A minibinder against the methyltransferase RlmB

The starting design was a 79-residue minibinder that laid its first strand alongside a strand of its target, the 23S rRNA (guanosine-2'-O-)-methyltransferase RlmB. All structures were computed rather than measured, so every effect on binding is a prediction.

Target sequence: MSGDRSGARIRTRSPRELRRDRRPRGHSCWDHLYAAPLWPLHGANLGTLLRTCDAVGACLTVPRFPWVPEALARGNTLRRQPCVHWTGDPLGWLTRQRERGAHILGVELAEEATRLADLTPARNPTVIVLGHEQTGIPPEALDLLDEAVEIPMVGTGASLNVAVAGSLVLYKKAGLL

Starting binder sequence: MFLDIAVRPDPETGKKIVTWEIYDEKNREVARGFLFEDGRVEVDLIDIDLETLKEKLREFAKEFFGNEEYFREILEKIS

Modelled complex:
């Protein structure tokens, strides 16, 4: 019952090897995929969401609250930060993205929401709007959405953590799932 | 007035590039430019009273970054 070391075929790669194999990507604010948690619950895992944005090549847009800079730093080990937008006016910011031709996709339980499994990769600039974990996307922002996506749940929890919800949708829209 | 900031890596060097945009209450862009990690400043648009712009930039720097000097290079360029 002894293992054969030459038969072990799982070979890990160091972070240095992985970075060498990946091609750097340029960013443009109007040509990219965005995650926009514009009404986050205090203490939201924004740093975790930022890491997902880096992984898929997306930008992150956050509102101007005093606690946000620390929330972004918590759990973030990236050497080079992805594109981060800070807005003093979430509704104005969304309006401008829509006027520039971006598709506004909200994560929300809504009539005729697209199921997560049915999302297709983004073919045009796309903003993924994430609402407050308890109260959702504000009514006035719902009028700006071009599409809603729902994430199915079978448990008893009312909502997913914003970083988890954002990461699922980001991977789908980035075409990596 | 509202300040929007994008902090992003230069695709070639990885160094920080700051895009700064100021909008009025009617969502009209009244100032725009860049601040680079080496302190270079590019100002693409000023469509607002200059003293008002300087005041707002100092307020935004203190409020957004806790550092009244964050936009020092911009303030010097437009003086």

Binder L3, I5 and V7 formed backbone hydrogen bonds with target G88, W86 and V84, respectively. Binder D4, Y23 and N27 gathered around R96 on a target helix, while binder E63 and F64 met R64 in a target loop. Each variant was built on and compared with the best design so far, called the incumbent. Edits always name binder residues.

The first variant was G14→D/Y23→E/N27→Q. Binder G14 had grazed target R80, Y23 had rested on target R96 and hydrogen-bonded to target R100, and N27 had hydrogen-bonded to target R96. Modelled in complex with the target, the variant was seemingly a far weaker binder. It could not be placed reliably. Disturbed contacts with the target helix may have been responsible, despite the added negative charge.

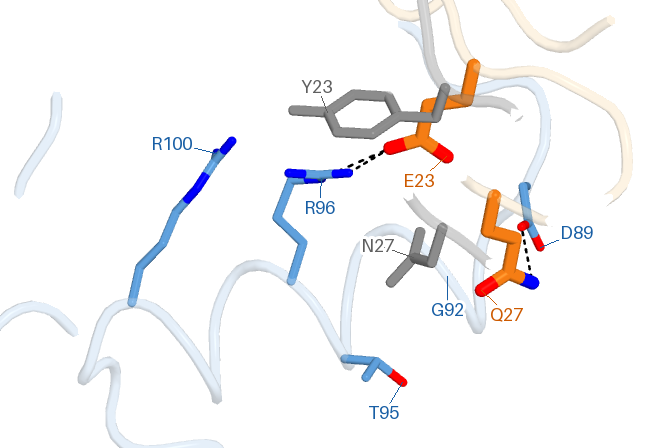
Binder edits N27→Q and Y23→E near target R96 and R100, with old side chains gray, new ones orange and target residues blue. In every panel, a dashed line is a polar contact in that particular model; the discussion ignores those that don't recur across predictions.

G14→Y/F60→I changed the glycine beside target R80 and a helix residue with no lasting target contact. Carrying these edits, the binder was predicted to bind about as well as the incumbent, which was retained. Binder Y14 lay against target R80 and I60 stayed off the interface, while binder D4 and F64 lost their packing on target T87 and R64. Gains and losses may have cancelled.

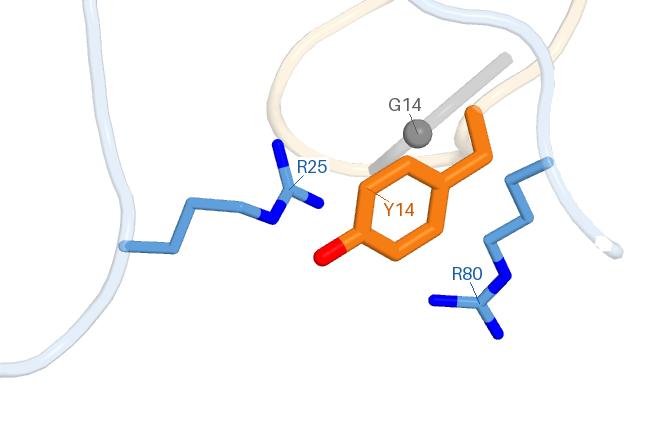
Binder edit G14→Y with target R25 and R80.

In A6→M/V7→I/Y23→D, the old alanine had touched target H85, the valine had paired with target V84, and the tyrosine had engaged target R96 and R100. Of the two designs, the better predicted binder was the incumbent, by a wide margin. No dependable arrangement emerged for the variant. Crowding along the paired strand and loss of the tyrosine ring were both plausible causes.

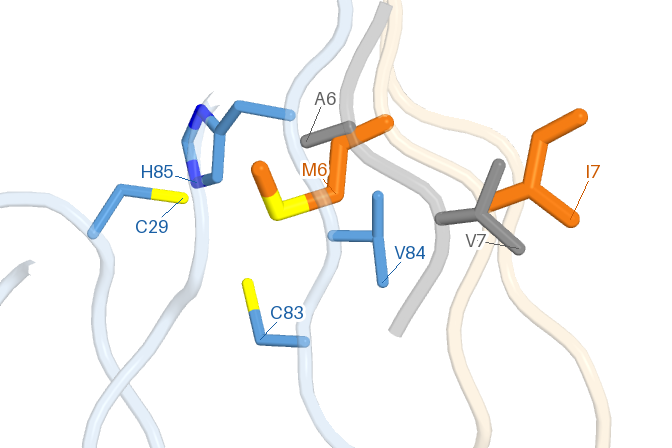
Binder edits A6→M and V7→I, overlaid on the earlier design's pose, with target C83, V84 and H85.

P9→I/G14→Y replaced the proline resting on target C83 and the glycine near target R80. The pair was predicted to weaken binding. Binder I9 only brushed target W30 and Q81, although binder Y14 met target R80 and binder R8 reached target W30. Since G14→Y had appeared in a neutral variant, losing the proline's fit against the target strand was the likelier cause.

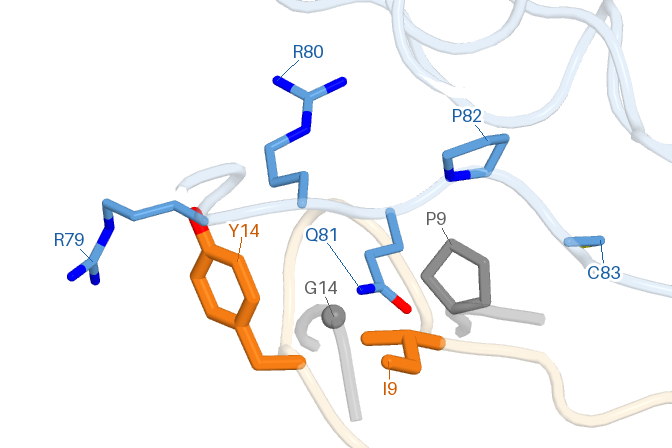
Binder edits P9→I and G14→Y with target R80, Q81 and C83.

A6→G/P9→A/N27→M altered residues that had contacted target H85, C83 and R96, respectively. After these edits, the binder was expected to hold the target far more loosely than the incumbent did. Its position on the target was uncertain. Glycine and alanine may have made the strand more flexible, and methionine lacks the hydrogen-bonding amide of asparagine.

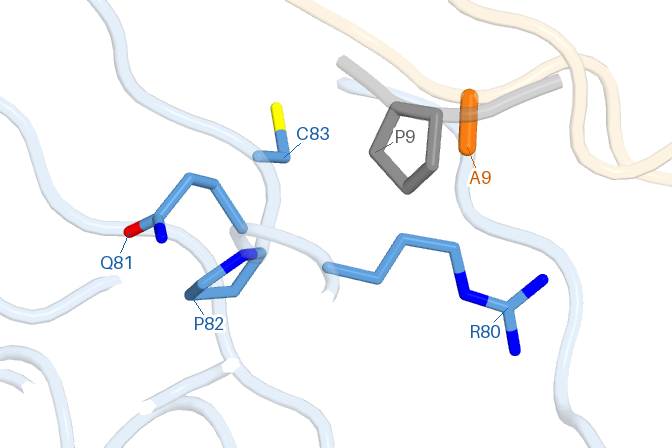
Binder edit P9→A, overlaid on the earlier design's pose, with target Q81, P82 and C83.

Next came D4→E/T13→E/G14→W. Binder D4 had formed a hydrogen bond with target T87 and a salt bridge with target R96, whereas T13 had no stable contact and G14 skimmed target R80. In the modelled complex, this variant appeared to be a much weaker binder, and its contacts could not be assigned. Glutamate preserves the charge of aspartate, so its extra length may have been the problem, though the other edits could have contributed.

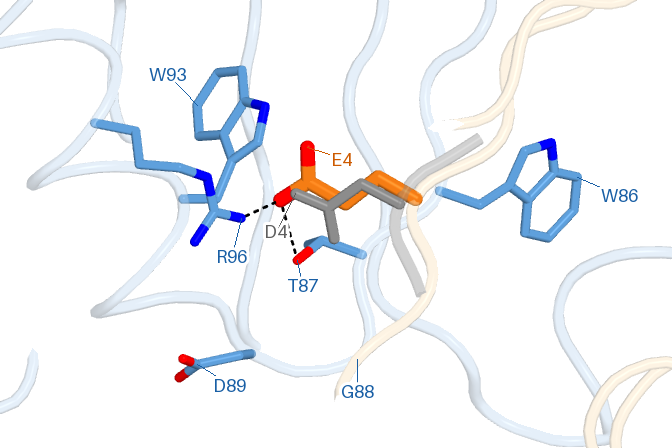
Binder edit D4→E with target T87, W93 and R96.

D4→Y/I5→F/A6→L rewrote the middle of the binder strand, which had faced target T87, R96, W86 and H85. With these edits, the binder was predicted to be far weaker than the incumbent. It found no convincing placement. The salt-bridging aspartate was gone, and consecutive bulky side chains may have kept the backbones from pairing.

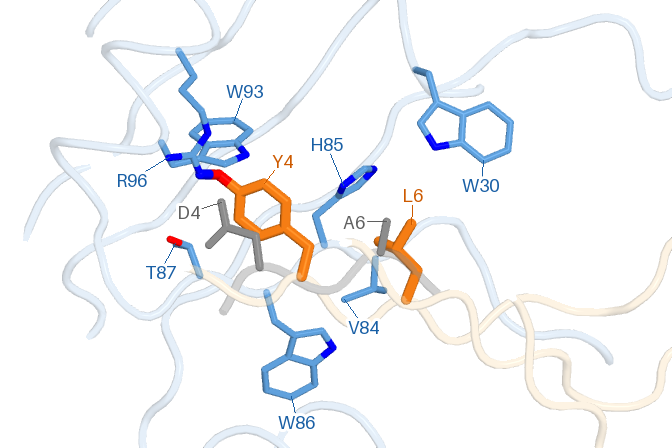
Binder edits D4→Y and A6→L with target H85, T87 and R96.

I5→Y/R8→G changed the residues lying against target W86 and C83. Between incumbent and variant, the better predicted binder was the variant, by far, and both edits were carried forward. Binder Y5 kept its backbone bond to target W86 and lay against both that residue and target R64, while binder G8 made a backbone hydrogen bond to target H27. The binder also shifted, bringing its T19 against target H27 and its V41 against target A8 and R9. An aromatic ring suits the flat faces of arginine and tryptophan, but its contribution could not be separated from that of the glycine.

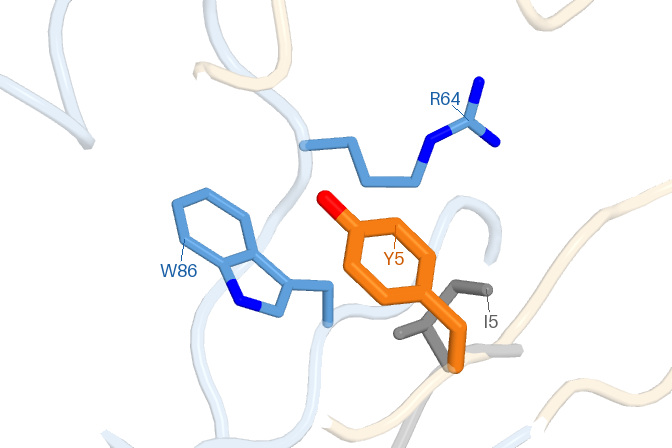
Binder edit I5→Y with target R64 and W86, the old binder overlaid on the new pose.

Y5→M/G33→I/S79→Q replaced that tyrosine, a strand glycine with no lasting contact, and the terminal serine, which grazed target R5. These edits were computed to weaken binding greatly. Binder M5 retained target W86 but not target R64, binder L3 lost its backbone bond to target G88, and binder R32 approached the like-charged target R100. Losing the ring may have mattered, as may forcing a branched side chain into a glycine site.

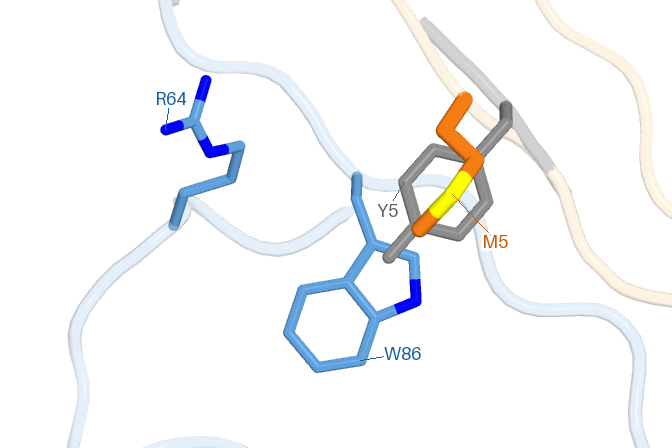
Binder edit Y5→M with target R64 and W86.

In P9→R/I46→F, the old proline had made a backbone hydrogen bond to target S28, and the isoleucine had touched target L18. After the edits, the predicted hold on the target was much looser than the incumbent's. Binder R9 lay against target R80, binder F46 had no stable partner, and binder I78 lost target I10. Reduced hydrophobic contact and neighbouring positive charges were possible reasons.

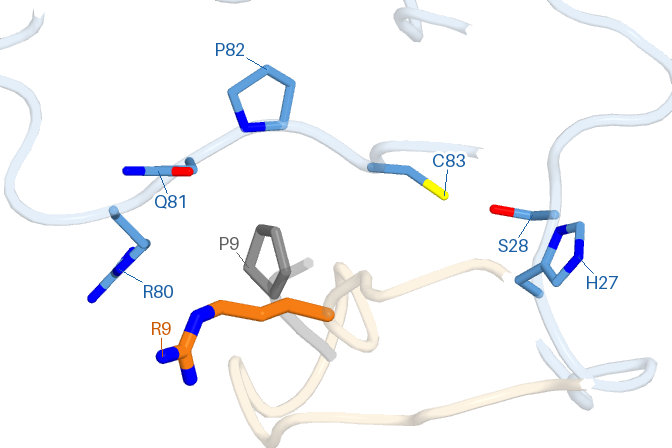
Binder edit P9→R with target S28, R80 and C83.

Y5→I/F64→Y/F65→P restored the original isoleucine and altered a binder loop. Binder Y5 had spanned target R64 and W86, binder F64 had no persistent contact in this incumbent, and binder F65 had leaned on target R64. Modelled with the target, the variant was seemingly a stronger binder, and it became the incumbent. Binder Y64 now lay against target R64 and W86 and hydrogen-bonded to the backbone of target G88. Binder P65 met target P66, and binder N67 reached target W86. The loop tyrosine appeared to take over the role of the strand tyrosine, which would explain why the latter could be spared here.

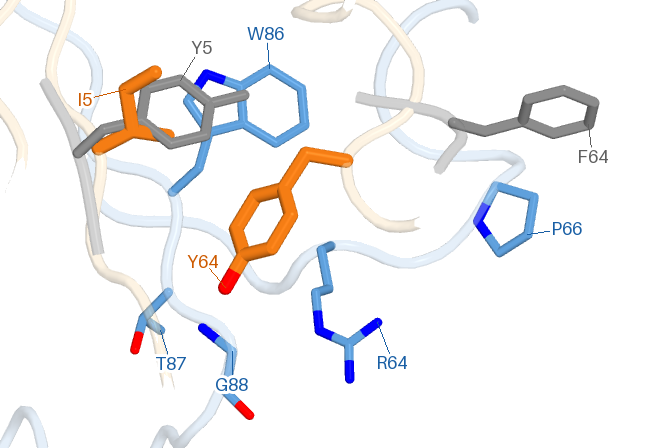
Binder edits Y5→I and F64→Y with target R64, W86 and G88.

G8→K/F34→V/N67→L followed. Binder G8 had only skimmed target H27, P82 and C83, while F34 had rested on target R25 and N67 on target W86. Carrying these edits, the binder was predicted to be stronger than the incumbent and replaced it. Binder K8 lay along target C83, L67 covered target W86, and V34 made no lasting contact. The pose shifted so that binder V7 and K16 engaged target Q81, while packing on target H27 was lost. Leucine plausibly suited the tryptophan better than asparagine had, although no edit was tested alone.

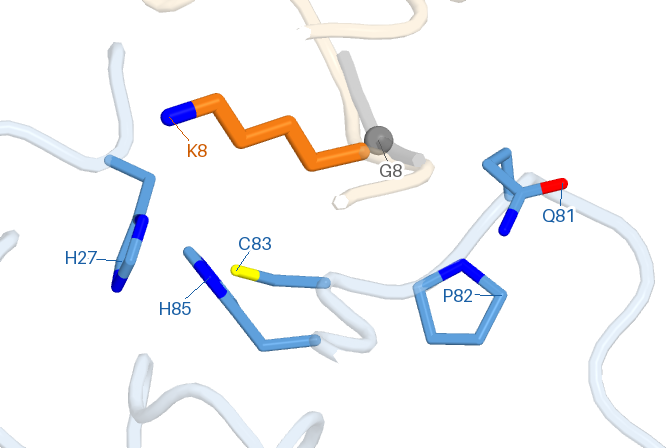
Binder edit G8→K with target H27, Q81 and C83.

I5→V/Y23→E/Y64→F changed the residue paired with target W86, the tyrosine at target R96 and R100, and the tyrosine bonded to target G88. Of the two designs, the incumbent was the better predicted binder. Binder V5 touched target W86, and E23 formed a salt bridge with target R96 but no bond to target R100. Binder F64 kept the ring contacts without the hydrogen bond, and binder E63 lost its salt bridge to target R64. The lost polar contacts may have outweighed the new one.

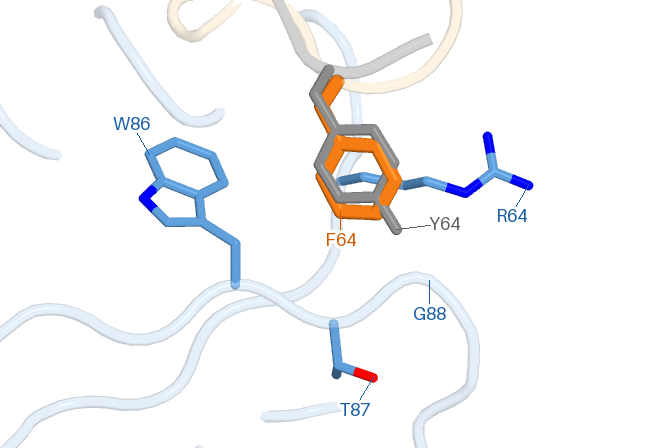
Binder edit Y64→F with target R64, W86, T87 and G88.

P9→R/N27→G/L67→Y replaced the proline against target Q81 and C83, the asparagine bonded to target R96, and the leucine on target W86. The combination was predicted to weaken binding sharply. Binder Y67 added a hydrogen bond to target W86, but binder R9 sat near the like-charged target R80, G27 lost target R96, and binder V7 and K16 released target Q81. Repulsion and lost contacts probably dominated.

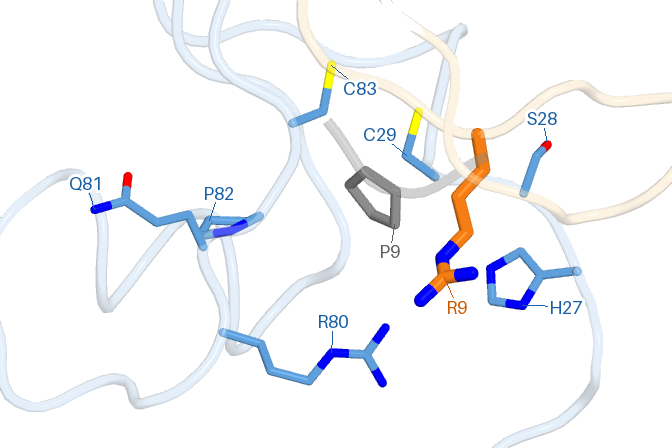
Binder edit P9→R with target S28, R80 and Q81.

In F2→N/D4→I/A6→N, the phenylalanine had rested on target D89, the aspartate had bonded to target T87 and R96, and the alanine had touched target H85. After these edits, the binder was expected to grip far more loosely than the incumbent. No trustworthy pose was obtained. Every variant that replaced binder D4 shared this result, suggesting a need for aspartate, though each carried other edits.

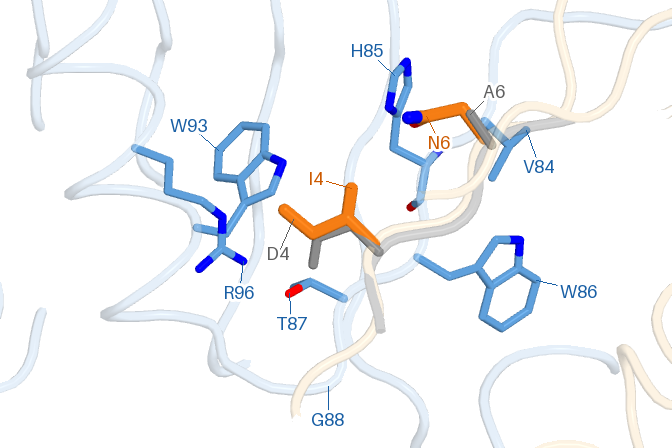
Binder edits D4→I and A6→N, overlaid on the earlier design's pose, with target H85, T87 and R96.

I5→L/A6→T/K16→S altered residues contacting target W86, H85 and Q81, respectively. In the modelled complex, the variant seemed a weaker binder. Binder L5 kept the strand pairing and T6 added a hydrogen bond to target H85, but neither S16 nor V7 of the binder held target Q81. Release of that target loop residue may explain the decline.

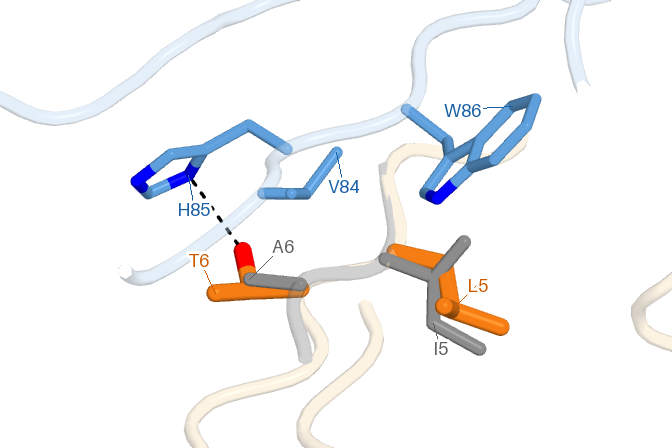
Binder edits I5→L and A6→T with target V84, H85 and W86.

L3→K/E63→D/L67→V changed the leucine paired with target G88, the glutamate salt-bridged to target R64, and the leucine on target W86. With these edits, the binder was computed to be much weaker than the incumbent. Binder K3 kept the backbone bond and V67 still touched target W86. However, binder D63 made only a backbone hydrogen bond to target R64, and binder Y64 slid from target W86 toward G88. Aspartate may have been too short to sustain the salt bridge.

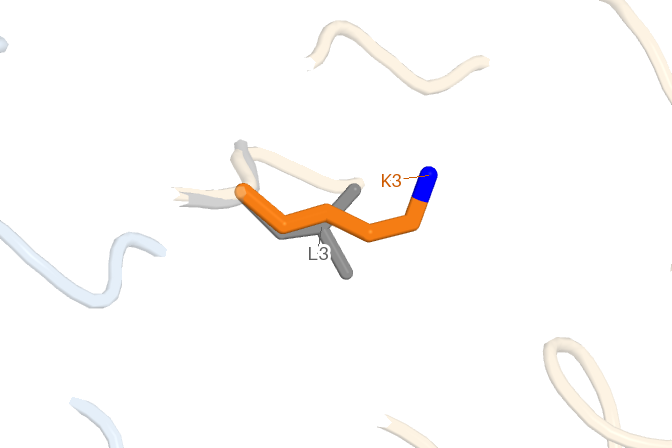
Binder edit L3→K, with no target residue close enough to be drawn.

Y23→R/L67→F replaced the tyrosine at target R96 and R100 and the leucine on target W86. Between this variant and the incumbent, the predictions strongly favored the incumbent. Binder R23 brought positive charge close to both target arginines, which probably repelled it. Binder F67 stayed on target W86, but binder Y64 lost that contact, as it had in the valine variant.

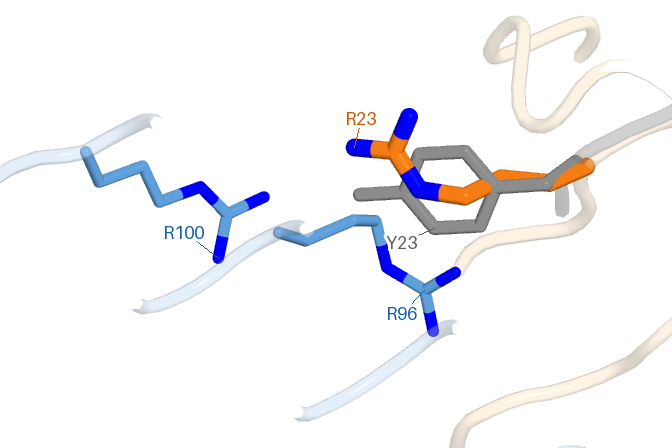
Binder edit Y23→R with target R96 and R100.

The best design overall was the incumbent established by G8→K/F34→V/N67→L, and it was predicted to bind far better than the start, with a confidently modelled interface. Its net edits were R8→K/F34→V/F64→Y/F65→P/N67→L.

Final binder sequence: MFLDIAVKPDPETGKKIVTWEIYDEKNREVARGVLFEDGRVEVDLIDIDLETLKEKLREFAKEYPGLEEYFREILEKIS

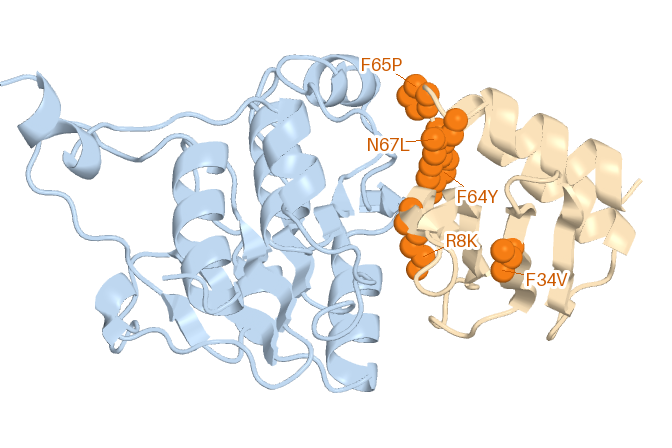
The whole final complex, with the target pale blue, the binder pale orange and side chains that differ from the start as orange spheres.

The predictions favor a binder strand whose positions 3, 5 and 7 pair with the backbone of target G88, W86 and V84. Along it, they favor aspartate at binder position 4 for target T87 and R96, alanine at 6 beside target H85, and proline at 9 against target Q81 and C83, supported by binder K8 and K16. At target R96 and R100, they favor binder Y23 and N27, which combine packing with hydrogen bonds, alongside the acidic binder E21. Target R64 and W86 appear to want an aromatic ring against both, best supplied by binder Y64, which also bonds to target G88 and is flanked by binder E63, P65 and L67.

Because edits always came in groups, these preferences remain inferences. The predictions argue against arginine at binder positions 9 and 23, where the target is already positive, against replacing binder D4 or shortening binder E63, and against crowding the middle of the paired strand. They also disfavor changes that pull the final binder off target Q81 or move its Y64 away from target W86.